# Substitutions in a minibinder against a winged helix-turn-helix regulator

The surface covered by this binder consisted of an exposed β-strand, the loop following it, and a neighbouring helical patch with both hydrophobic and charged side chains. It belonged to a winged helix-turn-helix transcriptional regulator from a Candidatus Aenigmatarchaeota archaeon. All structures and binding outcomes here were computed, and none was measured experimentally.

Target sequence: MGTKIDKKDEKILELLKERGDLSVRQIASRSLLPITTVHHRIKRMKSLGVIKRFTIEVDSKKIGKPLAAYVLVRIDSRYLKGFRRNQHDLVKDLRNLAFVERADIVTGTIDIVLLIRVKDVDELDKVIVEKLRDMKGVESTHTLVILNEN

Starting binder: HPTVLGITDRKPSGSRASIERRAADVEASIREAQRLLREISDGDARRLLRANLRLLRRRLRAIEAE

This is the structural model for those sequences.
Amino acid sequence: MGTKIDKKDEKILELLKERGDLSVRQIASRSLLPITTVHHRIKRMKSLGVIKRFTIEVDSKKIGKPLAAYVLVRIDSRYLKGFRRNQHDLVKDLRNLAFVERADIVTGTIDIVLLIRVKDVDELDKVIVEKLRDMKGVESTHTLVILNEN
Amino acid sequence: HPTVLGITDRKPSGSRASIERRAADVEASIREAQRLLREISDGDARRLLRANLRLLRRRLRAIEAE
Repeated sequence: MGTKIDKKDEKILELLKERGDLSVRQIASRSLLPITTVHHRIKRMKSLGVIKRFTIEVDSKKIGKPLAAYVLVRIDSRYLKGFRRNQHDLVKDLRNLAFVERADIVTGTIDIVLLIRVKDVDELDKVIVEKLRDMKGVESTHTLVILNEN
Repeated sequence: HPTVLGITDRKPSGSRASIERRAADVEASIREAQRLLREISDGDARRLLRANLRLLRRRLRAIEAE
């Protein structure tokens, strides 16, 4: 929103979001833009940080991690103030855990929301108890085991 | 929106109140899983619910033995 991108940039982004492996030529054909225009616009959007990185979407069931859950984490506010550590540092640590796909700081009665992926219920219990609940500053977790994921 | 099973985990403090609170949380999750089994027909979801029920019942027994 705060960067200057136009409708042509938006179309290029839309195509890449659907299929990130499209070549410049393929994007040009589908967007009806010259190849040089697409090339320069992608380069510009990378340099501005509008395009952060290229990545992949993985079907977690096919790599042995069919269980997904949101984990709502409450932090003891006294711990954060008493140790002069902020939620940002804790979220950064959480994002680096292998089973954590996403971690966000939120407002309200909950401090952090995680999306995790594990192989089964036993692993879920283990990561919640041993990795999350025992982490310093974590007061409690509430796990929403996803029963039906699109 | 997805259908979910909720499970609360609190850090134990060793007090009687902590034991009772944790047991109540687990009991609530068991009731929720049982309710969802009455409503959900999807086989994979049902299998996951039953697996969670077994774990929750084990956890409840462990808390009660404290």

The binder had 66 residues, and every residue mentioned with a higher number belongs to the target. Initially, the binder's strand paired with the target through backbone hydrogen bonds to Thr141, Thr143, Val145 and Leu147, while its second helix lay over Leu67, Val121, Asp125 and Leu147. Each mutant was compared with the parent sequence, meaning the best design up to that point.

## Arg10Glu

The Arg10Glu mutant showed reduced predicted binding. Arg10, on the binder's strand, had only grazed target Arg133, Glu139 and Ser140. Glutamate settled against Ser140, and binder Ile7 gained a backbone hydrogen bond to His142. Repulsion from Glu139 may have outweighed these gains.

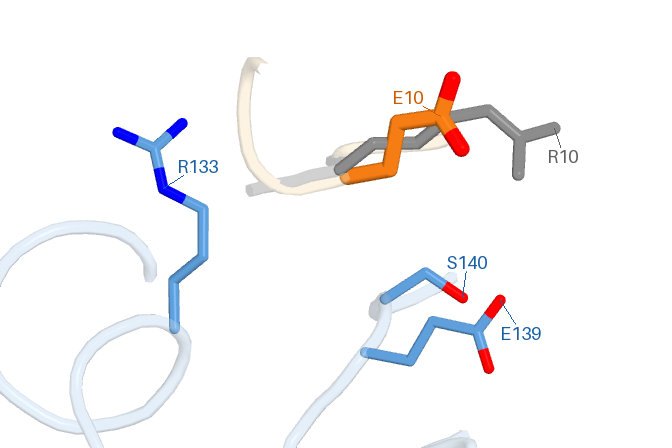
Arg10Glu, with the old side chain in gray, the new one in orange, and target Arg133, Glu139 and Ser140 in blue. Here and below, any dashes link polar atoms that lie close in one sampled model; the text counts only contacts that most of the models share.

## Arg10Thr

The binder with Arg10Thr was predicted to underperform the parent sequence. Threonine also rested against target Ser140, but it is uncharged and usually suits strands. The contacts did not explain this loss.

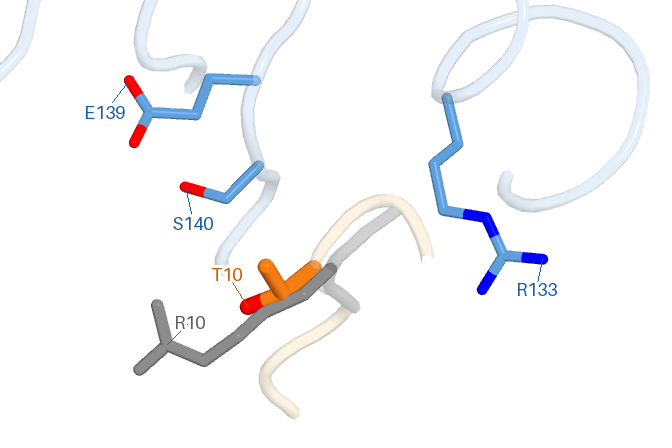
Arg10Thr beside target Arg133, Glu139 and Ser140.

## Leu5Ile and Lys11Arg

The computed effect of Leu5Ile with Lys11Arg on binding was strongly negative. Leu5 had paired with the backbone of target Val145, and Lys11, in a loop, had leaned on Arg133. The mutant could not be placed reliably on the target, and this pair alone could not show which substitution was responsible.

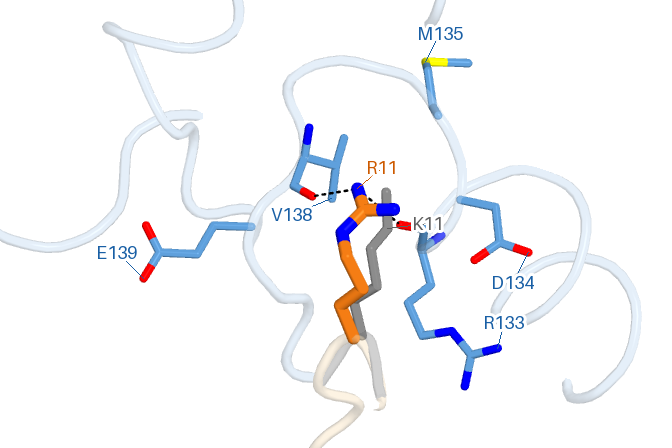
Lys11Arg with target Arg133, Met135, Val138 and Glu139.

## Val4Ala

The binder bearing Val4Ala fell short of the parent sequence in predicted binding. From the strand, valine had touched target Leu144, Val145 and Ile146. Alanine reached only Leu144, probably leaving this hydrophobic patch less well covered.

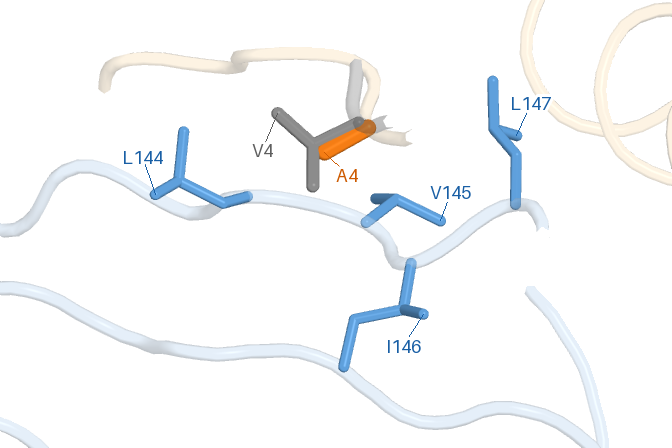
Val4Ala facing target Leu144 through Leu147.

## Leu5Ile

The Leu5Ile mutant showed greatly reduced predicted binding, even without Lys11Arg. Isoleucine kept the backbone bond to target Val145 and added contact with Leu147. In the binder's helix, however, Ala45 lost Leu147, and Asn52 and Leu55 lost Val121. Branching closer to the backbone may have disturbed how the helix sat.

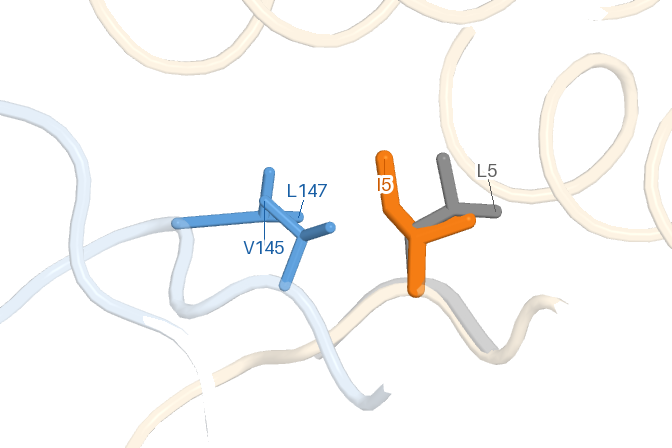
Leu5Ile near target Val145 and Leu147.

## Val4Leu

The binder with Val4Leu was predicted to bind far less well than the parent sequence. No dependable arrangement emerged to compare with valine's packing on target Leu144 through Ile146. The cause was unclear, but hydrophobicity alone seemed insufficient here.

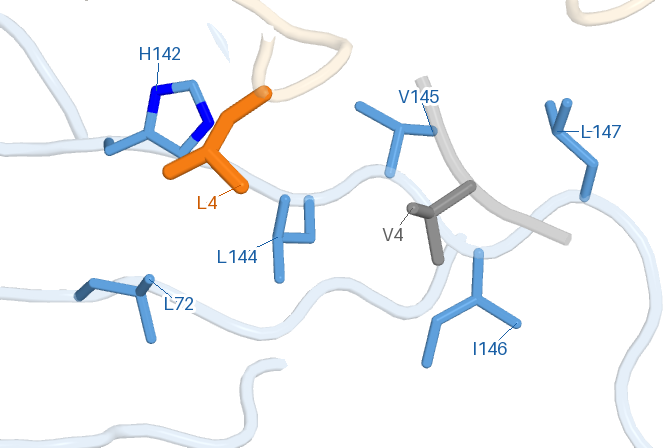
Val4Leu laid onto the parent's pose, with target Leu72, His142 and Leu144 through Leu147.

## Thr3Ile

The effect of Thr3Ile on modelled binding was positive. This loop position retained its backbone bond and packing with target Leu147, and gained both packing and a backbone hydrogen bond with Asn148. Isoleucine is branched like threonine but larger and nonpolar, which plausibly suited the neighbouring leucine. Thr3Ile was carried forward.

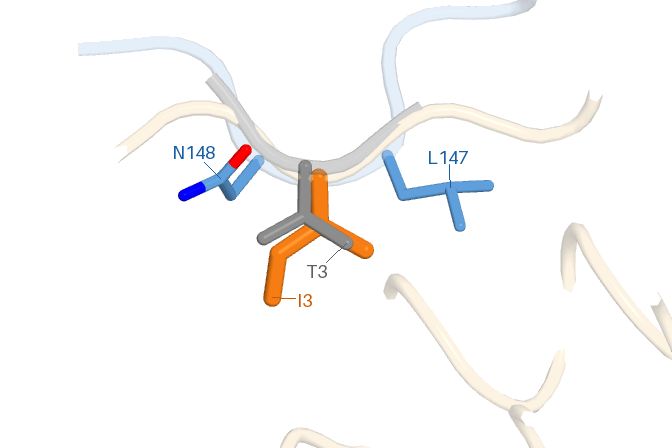
Thr3Ile alongside target Leu147 and Asn148.

## Ile7Asn and Leu55Phe

The binder bearing Ile7Asn and Leu55Phe fell far below the parent sequence in predicted binding. Asn7 kept the strand pairing with target Thr143 and added a backbone bond to His142, while Phe55 touched Val121 and Asp125 as leucine had. However, binder Ile3 lost its bond to Asn148, and Ala51 left Val121. Either asparagine's low strand propensity or the ring's bulk could have contributed.

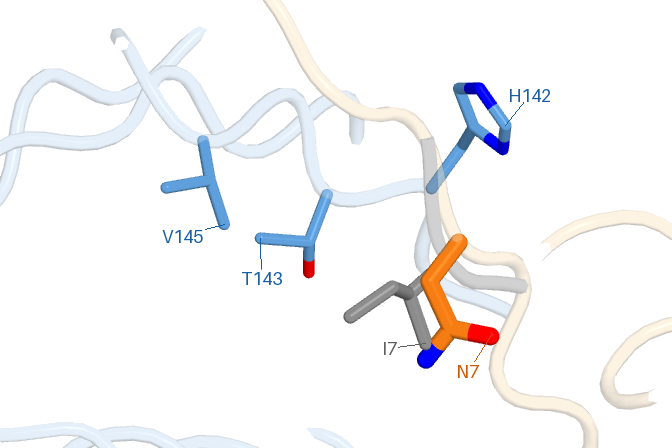
Ile7Asn with target His142, Thr143 and Val145.

## Val4Phe and Leu55Ile

The mutant combining Val4Phe and Leu55Ile showed improved predicted binding. Phe4 kept target Leu144 and Ile146 and exchanged Val145 for Tyr70, while Ile55 preserved the helix contacts with Val121 and Asp125. Elsewhere in the binder, Lys11 gained a backbone bond with Glu139, Pro12 met Arg133, and Leu48 lost Val145. Aromatic packing against Tyr70 may have helped, although neither substitution was tested alone. Both entered the parent sequence.

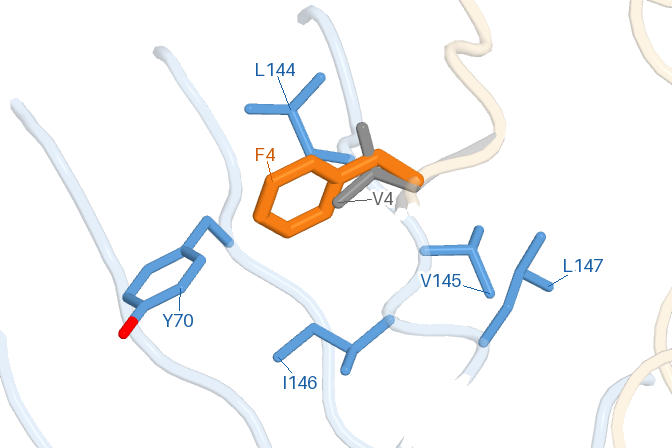
Val4Phe with target Tyr70 and Leu144 through Leu147.

## Pro2Gln

The binder with Pro2Gln roughly matched the parent sequence in computed binding. Proline, in the opening loop, had skimmed target Asn148, and glutamine only brushed Tyr70, Ile146 and Asn148, suggesting a peripheral position. A distant salt bridge appeared between binder Arg58 and Asp125, but the substitution was not kept.

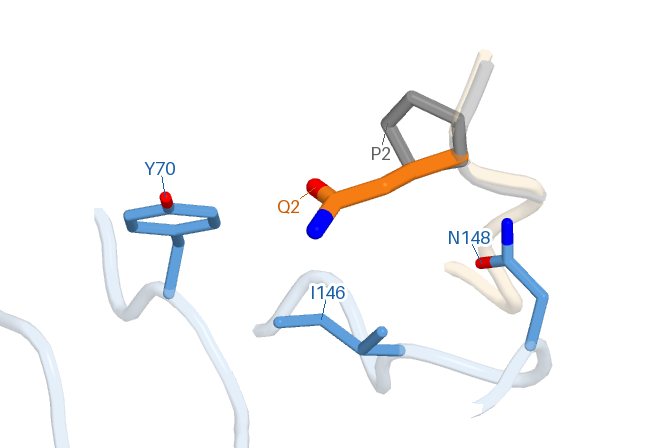
Pro2Gln near target Tyr70, Ile146 and Asn148.

## Asn52Leu

The predicted effect of Asn52Leu on binding was positive. From the second helix, asparagine had contacted target Val121, whereas leucine spanned Val121 and Val145. Replacing a polar amide between these valines probably improved hydrophobic burial. The salt bridge from Arg58 to Asp125 also appeared, although it had brought no clear gain with Pro2Gln. Asn52Leu was retained.

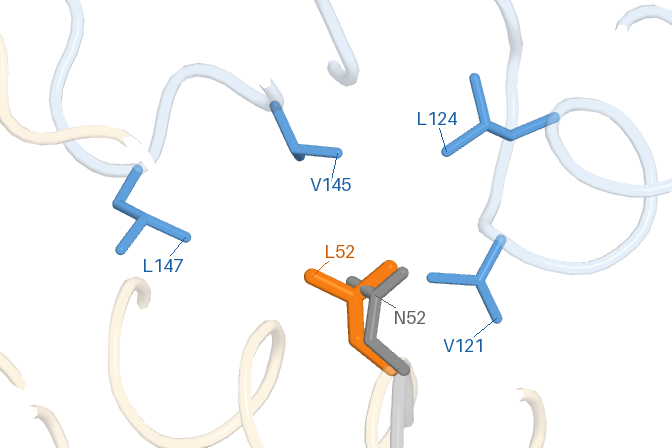
Asn52Leu among target Val121, Leu124, Val145 and Leu147.

## Leu5His

The binder bearing Leu5His underperformed the parent sequence in the predictions. The backbone bond to target Val145 survived, and binder Leu48 regained contact with that residue. No lost contact accounted for the decline, though a polar ring may have suited these nonpolar surroundings poorly.

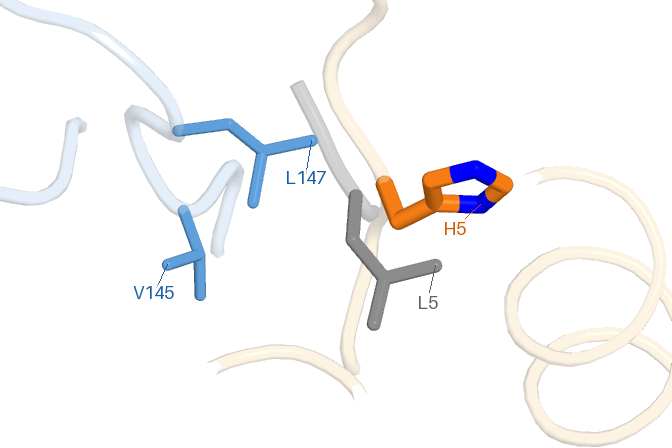
Leu5His beside target Val145 and Leu147.

## Asp9Thr

The Asp9Thr mutant showed essentially unchanged predicted binding and was not adopted. Both strand residues lay against target Ile128 and Arg133 and paired with the Thr141 backbone, so the negative charge appeared dispensable.

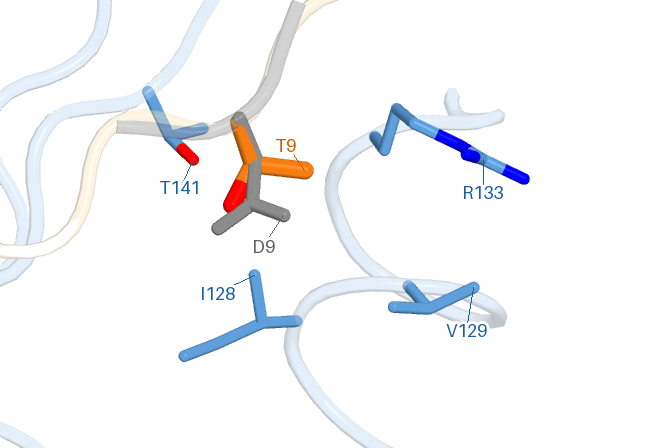
Asp9Thr with target Ile128, Val129, Arg133 and Thr141.

## Leu5Ala and Ala51Ser

The binder with Leu5Ala and Ala51Ser was expected to bind less well than the parent sequence. Ala5 kept the backbone bond to target Val145, and Ser51 stayed on Val121. As with Leu5Ile, position 5 picked up Leu147 while binder Ala45 lost it. A new salt bridge from Asp9 to Arg133 and contact between Leu48 and Val145 did not compensate. The two substitutions' effects could not be separated.

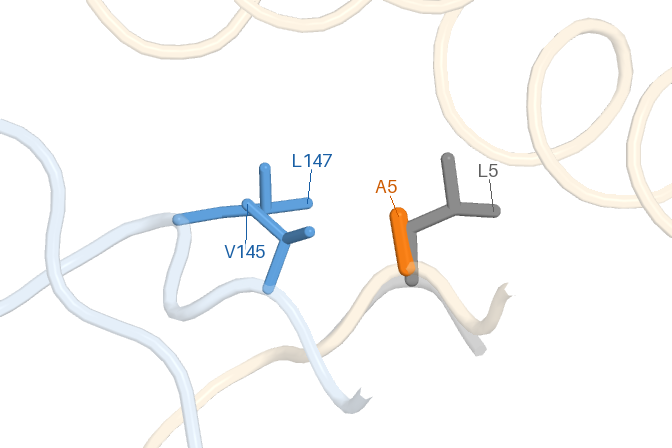
Leu5Ala next to target Val145 and Leu147.

## Thr8Val and Leu49Met

The joint effect of Thr8Val and Leu49Met on modelled binding was negative. Valine, lacking threonine's hydroxyl, replaced a hydrogen bond to target His142 with simple packing. Met49 remained on Leu147, but its helix neighbour Ala45 lost that contact, and binder His1 lost a backbone bond to Asn148. Either the missing hydroxyl or altered helix packing might have been responsible.

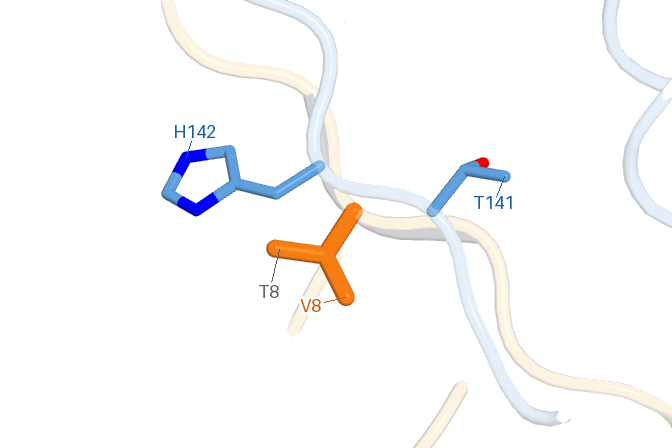
Thr8Val opposite target Thr141 and His142.

## Arg10Leu

The binder bearing Arg10Leu was predicted to perform like the parent sequence, which stayed in place. Leucine, like arginine, made only glancing contact with target Arg133, Glu139 and Ser140. Positive charge therefore seemed unnecessary here, at least in this parent.

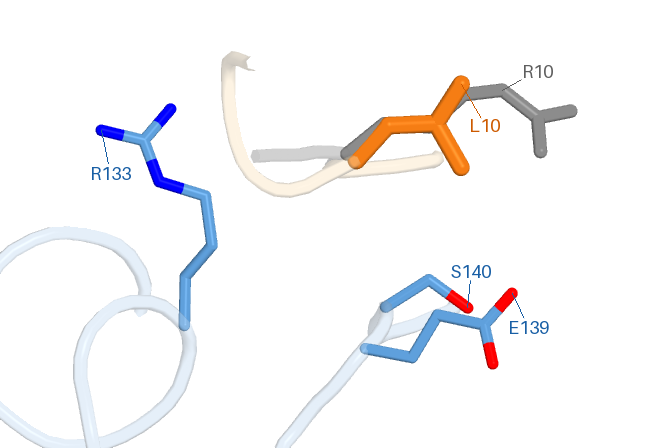
Arg10Leu with target Arg133, Glu139 and Ser140.

## Phe4Asp

The Phe4Asp mutant showed sharply reduced predicted binding. Phenylalanine had covered target Tyr70, Leu144 and Ile146, whereas aspartate made no lasting contact. Binder His1 and Ile3 also lost their backbone bonds to Asn148, and Ile3 its pairing with Leu147, although Asp9 gained a salt bridge with Arg133. A charge facing the hydrophobic patch probably loosened the binder's N-terminal segment.

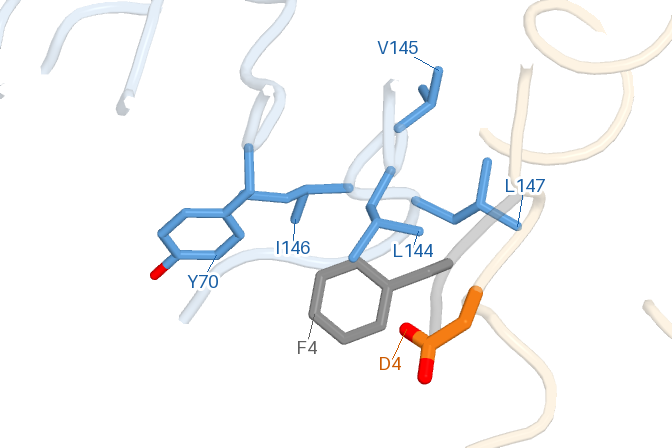
Phe4Asp with target Tyr70 and Leu144 through Leu147.

## The resulting design

The best design combined Thr3Ile, Val4Phe, Asn52Leu and Leu55Ile. It was predicted to bind far better than the starting binder, with a confidently modelled interface.

Final binder: HPIFLGITDRKPSGSRASIERRAADVEASIREAQRLLREISDGDARRLLRALLRILRRRLRAIEAE

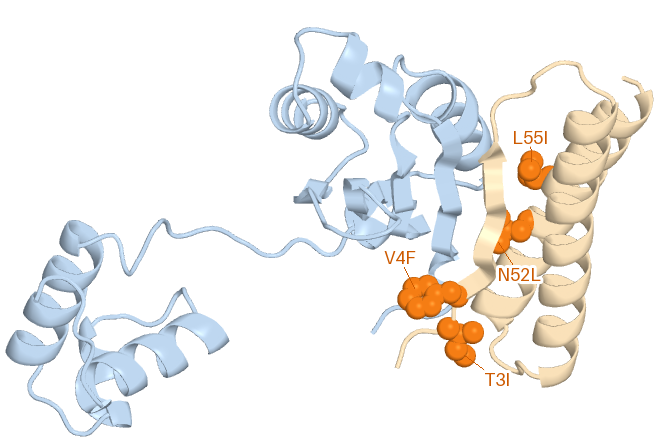
The final complex, with the target in pale blue, the binder in pale orange, and side chains that differ from the start as orange spheres.

## What the target asked of a binder

The predictions favored backbone pairing through binder positions 3, 5, 7 and 9, supported by well-fitted hydrophobic side chains: isoleucine at 3 against target Leu147, phenylalanine at 4 over Tyr70, Leu144 and Ile146, and leucine at 52 between Val121 and Val145. The preferred design also kept Thr8 bonded to His142, Ala45, Leu48 and Leu49 around Leu147, and Ala51 and Ile55 on Val121. Binder Arg54, Arg58 and Arg59 formed salt bridges with the acidic patch of Asp122 and Asp125, although these arginines were never varied.

The predictions disfavored alanine, leucine or aspartate at position 4, glutamate or threonine at 10, and every mutant that replaced Leu5. Ile7Asn with Leu55Phe and Thr8Val with Leu49Met were disfavored as pairs. Glutamine at 2, threonine at 9 and leucine at 10 were tolerated without benefit. At positions 4 and 5, shape appeared to matter alongside hydrophobicity, since even conservative substitutions caused large predicted losses.